Engineer: One arginine gives this site its character: a long, positively charged side chain in a target loop, within reach of several binder residues. The target is a DNA-binding transcriptional regulator of the GntR family, from Alphaproteobacteria, and the sequence may be only one domain of it. The binder is an 86-residue minibinder.
Target: MVVLDSQDSIGGGLHRRLRDDIIFGRFAPGSKLRLEQLRKHYDVSITTLREALPRLVSDGLIHFEPAKGFEVAAISARELREISDMRLLLEQHAIAQSFAKGGLDWEASVLAAHHKLSRMETRMLSGDRSVSEAWKRYDREFHAALISACGSPELLAAHDRIFDRFLRYQVLLVMFRGKEASDEHDALMAAALDHDADRAQRLLVQHIGACIDYTVAHGLLEDAQ
Starting binder, the first parent: MEELRRRKERAIELQHQANRAAAKPGEPNEGHAELNRQSADVLNIAIDLVDRDDEEARRRAPAVIEQIDAVIEKFERFLEEMARRQ
What are the verdicts based on?

Analyst: On computation alone: structures are predicted, their interfaces are scored, and no binding is measured. The arginine is the target's Arg26. In the starting model, binder Glu30 forms a salt bridge with it, while Pro28 and Ala33 pack against it.

Engineer: The first round is A33F + I47L, both on binder helix 2. What happens?

Analyst: A predicted loss, so the parent stays. In the parent, Ala33 rests on the target's Arg26, and Ile47 packs against the target's Tyr214 and His218. With both mutations the model finds no placement it can trust, so the new contacts can't be read. Phe33 may be too bulky beside Arg26, but the round doesn't separate the two changes.

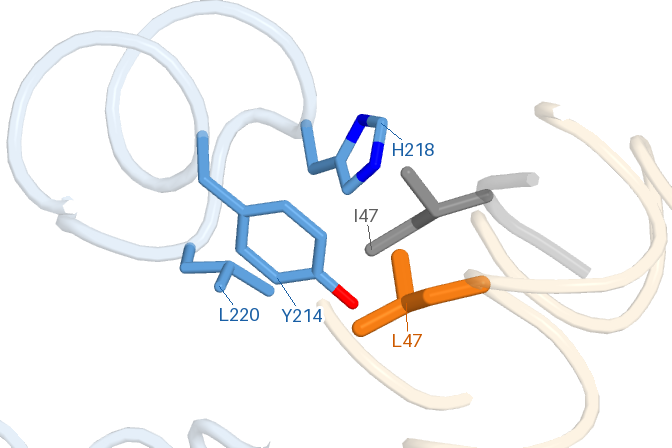
I47L on the binder, with the old side chain gray, the new one orange, and the target's Tyr214, His218 and Leu220 blue. These views use one predicted model apiece and draw its polar contacts as dashes; a bond that most other predictions lack is treated as absent in the text.

Engineer: Next, N36D + D51N, also on helix 2?

Analyst: This round brings a large predicted loss, and the parent is kept. Asn36 only grazes the target's Val174, whereas Asp51 hydrogen-bonds to the target's His218. The doubly mutated binder has no reliable pose. Asn51 gives up a negative charge near a histidine, which may matter, though N36D could share the blame.

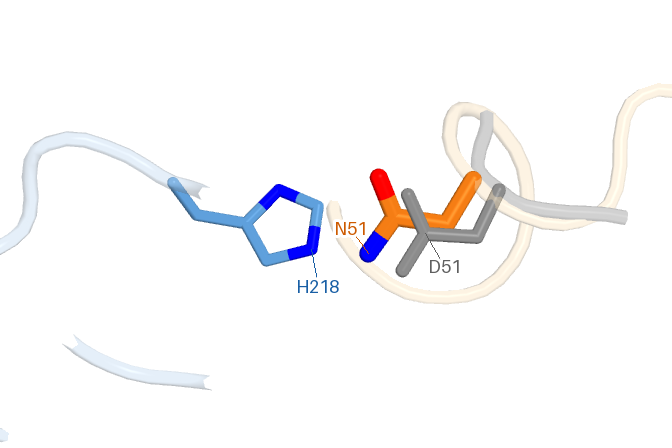
D51N near the target's His218, with the variant laid onto the earlier design's pose.

Engineer: And P28Y + H32Y, the first in the loop between helices 1 and 2, the second early in helix 2?

Analyst: The model returns a large predicted gain, and both mutations carry forward into a new parent. Pro28 already packs on the target's Arg26, Phe27 and His41; Tyr28 keeps all three and adds Asp21. His32 has only marginal contact with Gly25 and Ala28, while Tyr32 packs on Ala28. Glu30 now also packs on Arg26. The larger aromatic rings probably cover more of the target, but the share owed to each is unknown.

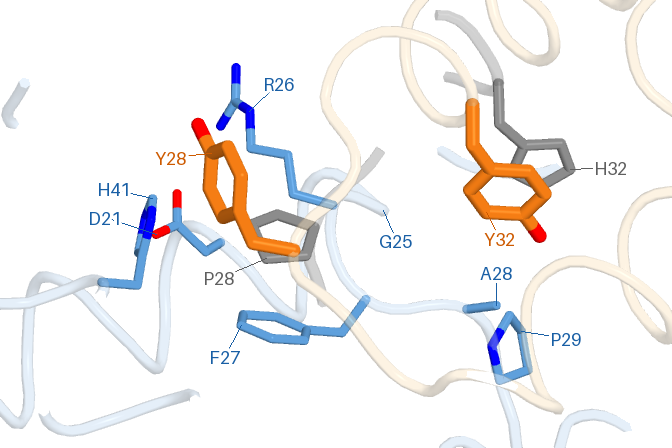
P28Y and H32Y, with the target's Asp21, Gly25, Arg26, Phe27, Ala28, Pro29 and His41.

Engineer: From that parent, D41N + V64T. Asp41 is on helix 2 and Val64 on helix 3. How do they fare?

Analyst: They give a predicted loss, and the parent holds. Asp41 sits against the target's Arg129, its opposite in charge. Asn41 still packs there and gains a hydrogen bond to the target's Ser132, but it is neutral, which likely weakens the pairing. Position 64 has no steady target contact in either form. Elsewhere, Tyr28 loses Asp21 and Asn29 loses its backbone hydrogen bond with Arg26.

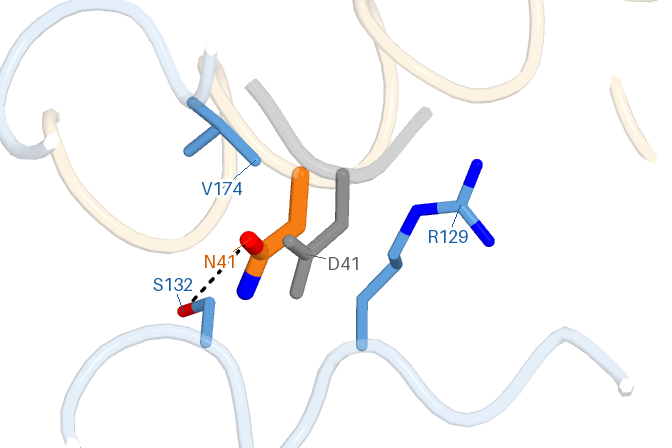
D41N, with the target's Arg129, Ser132 and Val174.

Engineer: What about R20D + E30L, one on helix 1 and the other at the start of helix 2?

Analyst: Predicted binding takes a large loss, so neither is kept. Arg20 forms a salt bridge with the target's Glu222, and Asp20 puts like charge there instead. Glu30 pairs with Arg26, while Leu30 has no steady target contact. Tyr28 also loses Asp21 and His41. Giving up two charge pairings is a likely reason, though the round can't weigh one against the other.

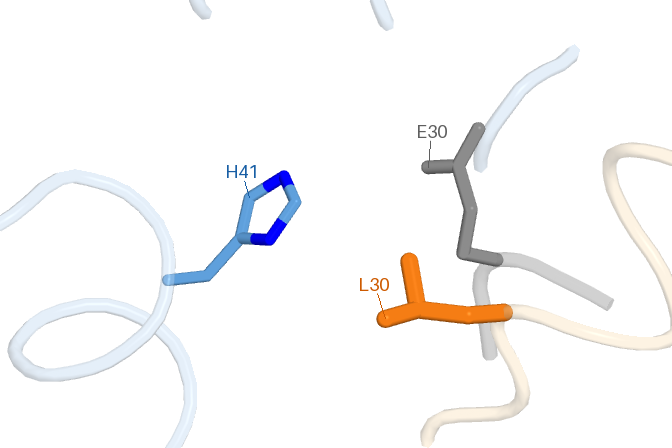
E30L near the target's His41, with the old binder laid onto the new pose.

Engineer: Then Y28F + N44D, in the loop and midway along helix 2?

Analyst: Another large predicted loss; the parent is unchanged. Phe28 keeps Arg26, Phe27 and His41 but not Asp21. In the parent, Asn44 hydrogen-bonds to the target's Tyr214 and to the backbone of Val174. Asp44 instead forms a salt bridge with Arg129, packs on Val174 and Phe176, and hydrogen-bonds to Phe176's backbone. Those new contacts look favorable, so they don't explain the size of the drop.

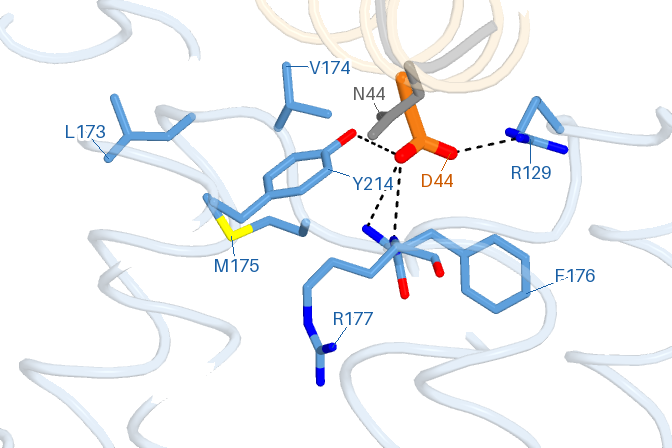
N44D, with the target's Arg129, Leu173, Val174, Met175, Phe176, Arg177 and Tyr214.

Engineer: H16F + A33L, on helices 1 and 2?

Analyst: The parent survives this one too, since the pair brings a large predicted loss. His16's side chain hydrogen-bonds to the backbone of the target's Gly219 and packs on Leu221 and Glu222. Ala33 lies against Arg26. No dependable pose emerges for the new pair. Phe16 can't make the polar bond, a plausible reason, but Leu33 changes at the same time.

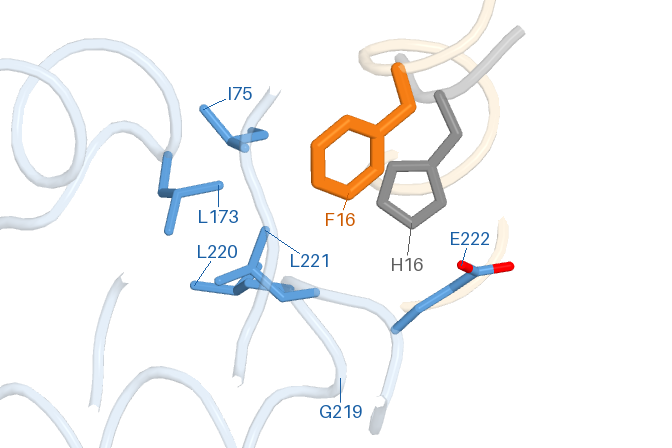
H16F, with the target's Ile75, Leu173, Gly219, Leu220, Leu221 and Glu222.

Engineer: How does A22M + I47W do, again one on each of those helices?

Analyst: Badly: a large predicted loss, with the parent retained. Ala22 makes only light contact with the target's Ala28 and Ser31, and Ile47 packs on Tyr214 and His218. The model can't place the mutant with confidence. Both new side chains are much larger, so crowding is a possible cause.

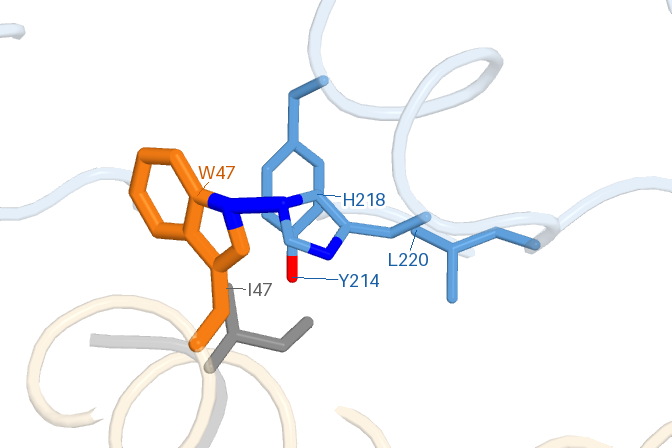
I47W, with the target's Tyr214, His218 and Leu220.

Engineer: R20Y + I47N?

Analyst: Here too the predicted loss is large, and the parent stands. Tyr20 lacks the charge that lets Arg20 pair with the target's Glu222. Asn47 puts a polar group where Ile47 packs on Tyr214 and His218. With no trustworthy pose, the damage can't be divided between them.

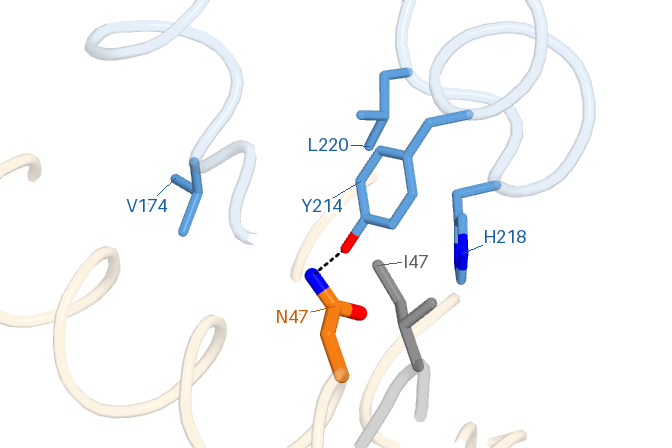
I47N, with the target's Val174, Tyr214, His218 and Leu220.

Engineer: H16R + A22V, both on helix 1?

Analyst: Neither is carried forward, as the round ends in a large predicted loss. His16 is the residue bonded to Gly219's backbone, and Ala22 the one grazing Ala28 and Ser31. The mutant's pose is too uncertain to show what Arg16 or Val22 does, and the parent's contacts alone don't settle the cause.

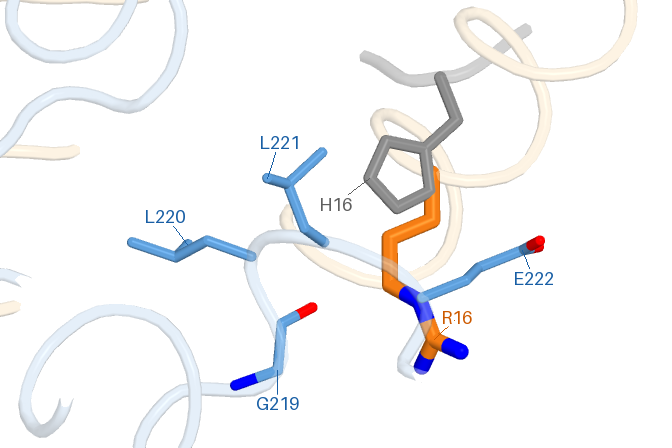
H16R, with the target's Gly219, Leu220, Leu221 and Glu222.

Engineer: And E30W + I45V on helix 2?

Analyst: A large predicted loss, leaving the parent in place. Trp30 packs on the target's Arg26, Phe27 and His41, but it can't replace Glu30's salt bridge with Arg26, which is probably costly. Tyr28 loses Asp21 and Arg26, and Pro25 loses its backbone hydrogen bond to the target's Arg34. Position 45 goes from no steady contact to a faint one with Arg129.

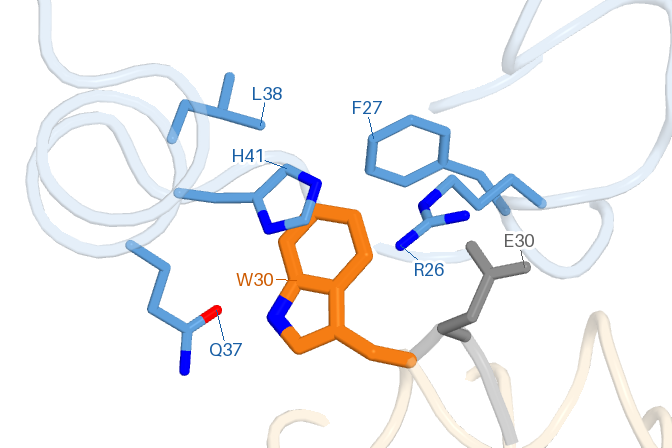
E30W, with the target's Arg26, Phe27, Gln37, Leu38 and His41, and the old binder laid onto the new pose.

Engineer: Y32P + N44Y, also on helix 2?

Analyst: The parent remains, because this is a large predicted loss. Tyr32 packs on the target's Ala28, and Asn44 bonds to Tyr214 and Val174's backbone. The variant has no settled pose. Proline fits poorly within most helices, so Pro32 may disturb this one, but Tyr44 can't be cleared.

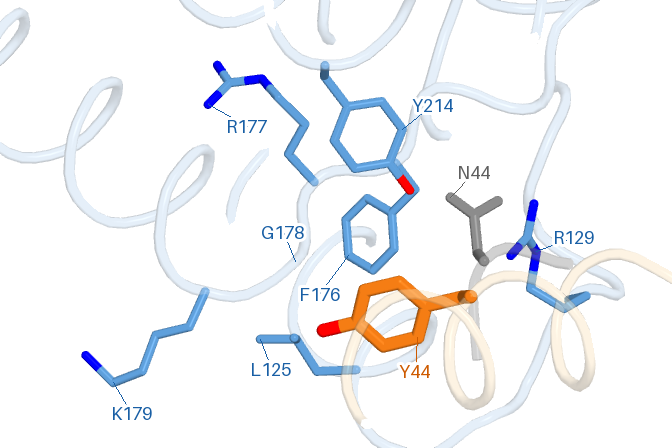
N44Y, with the target's Leu125, Arg129, Phe176, Arg177, Gly178, Lys179 and Tyr214.

Engineer: A22V + I47F?

Analyst: Once more the predicted loss is large, and the parent is kept. Ile47 packs on Tyr214 and His218, and Ala22 lightly touches Ala28 and Ser31. Phe47 is bulkier than isoleucine and may not fit, yet Val22 comes with it and no reliable pose separates them.

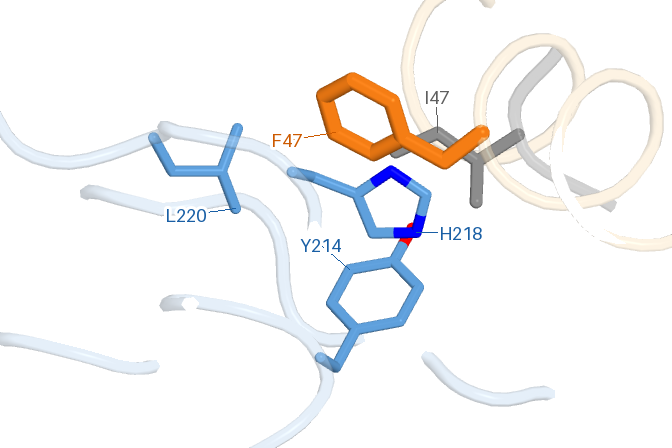
I47F, with the target's Tyr214, His218 and Leu220.

Engineer: H16I + A40L, on helices 1 and 2?

Analyst: These produce a large predicted loss, so the parent is untouched. Ile16 can't form His16's side-chain hydrogen bond to Gly219's backbone, a likely cost. Ala40 packs on the target's Val174, and whether Leu40 still fits is unclear, as the model settles on no pose.

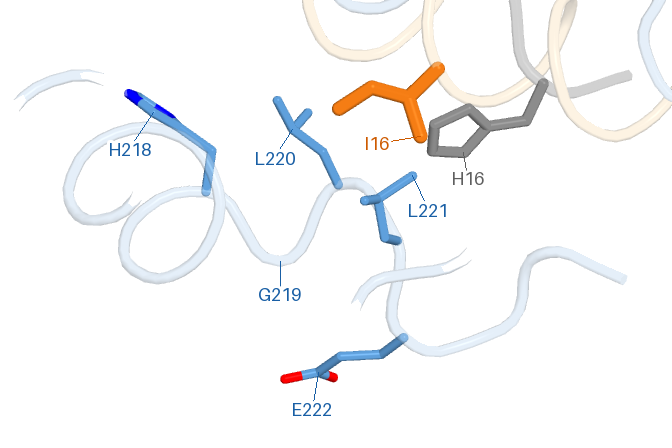
H16I, with the target's His218, Gly219, Leu220, Leu221 and Glu222.

Engineer: P25S + N44K, at the end of helix 1 and midway along helix 2?

Analyst: A predicted gain, and both mutations enter the new parent. Ser25 keeps the backbone hydrogen bond to the target's Arg34. Lys44 gives up Asn44's hydrogen bonds and packs on Arg177 and Tyr214 instead, while Arg37 now packs on Met175. Lysine's longer chain may help it reach Arg177, but the contacts don't fully explain the gain or show which mutation earns it.

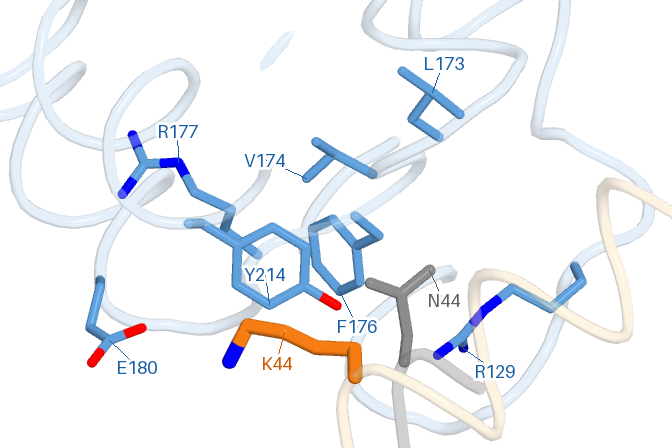
N44K, with the target's Arg129, Leu173, Val174, Phe176, Arg177, Glu180 and Tyr214.

Engineer: And E27K + A33G, in the loop and on helix 2?

Analyst: The result is a large predicted loss, and the parent stays. Position 27 has only loose contact with the target's Arg26, Phe27 and Gln37 in either form, but Lys27 brings positive charge close to Arg26, which may repel. Ala33 packs on Gly25 and Arg26, whereas Gly33 only grazes Phe24 and Gly25. Tyr32 gains Gly25, evidently not enough to compensate.

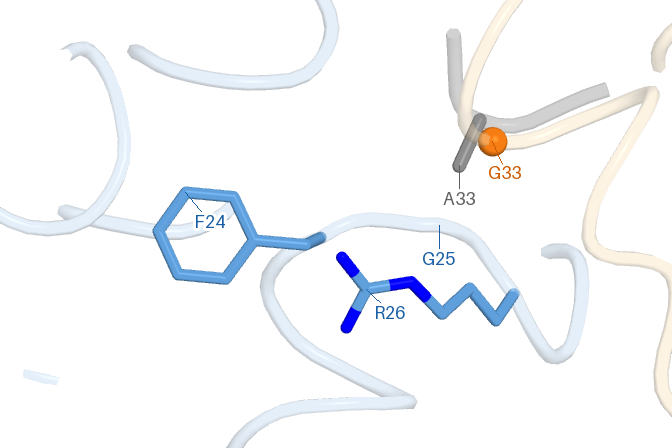
A33G, with the target's Phe24, Gly25 and Arg26.

Engineer: Which design is the overall best?

Analyst: The parent carrying P28Y + H32Y and P25S + N44K, a large predicted gain over the start.
Best design: MEELRRRKERAIELQHQANRAAAKSGEYNEGYAELNRQSADVLKIAIDLVDRDDEEARRRAPAVIEQIDAVIEKFERFLEEMARRQ

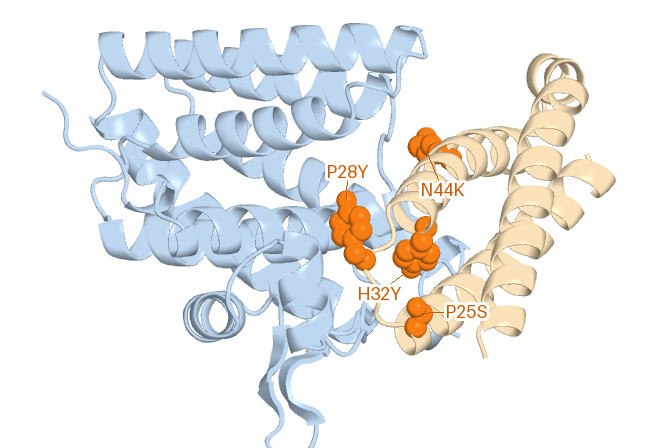
The whole final complex, with the target pale blue, the binder pale orange, and the side chains that differ from the start as orange spheres.

Engineer: What does this target want from a binder?

Analyst: Around Arg26, the predictions favor a negative Glu30, with aromatic Tyr28 and Tyr32 beside it and small Ala33 behind. Leucine and tryptophan at 30 both go with large losses, as do proline at 32 and leucine or glycine at 33. At the other end, they favor Arg20 facing Glu222, His16 bonding to Gly219's backbone, and Ile47 against Tyr214 and His218; every substitute tried at these three goes with a loss. Between them, Asp41 suits Arg129, and Lys44 does better than aspartate or tyrosine in the company each keeps. Ala22 also seems best left small. The things to avoid are like charges facing each other, lost charge pairs, and extra bulk where a small residue already fits. Since mutations come in pairs throughout, each of these lessons is a lead rather than proof, and whether the design really binds remains unknown.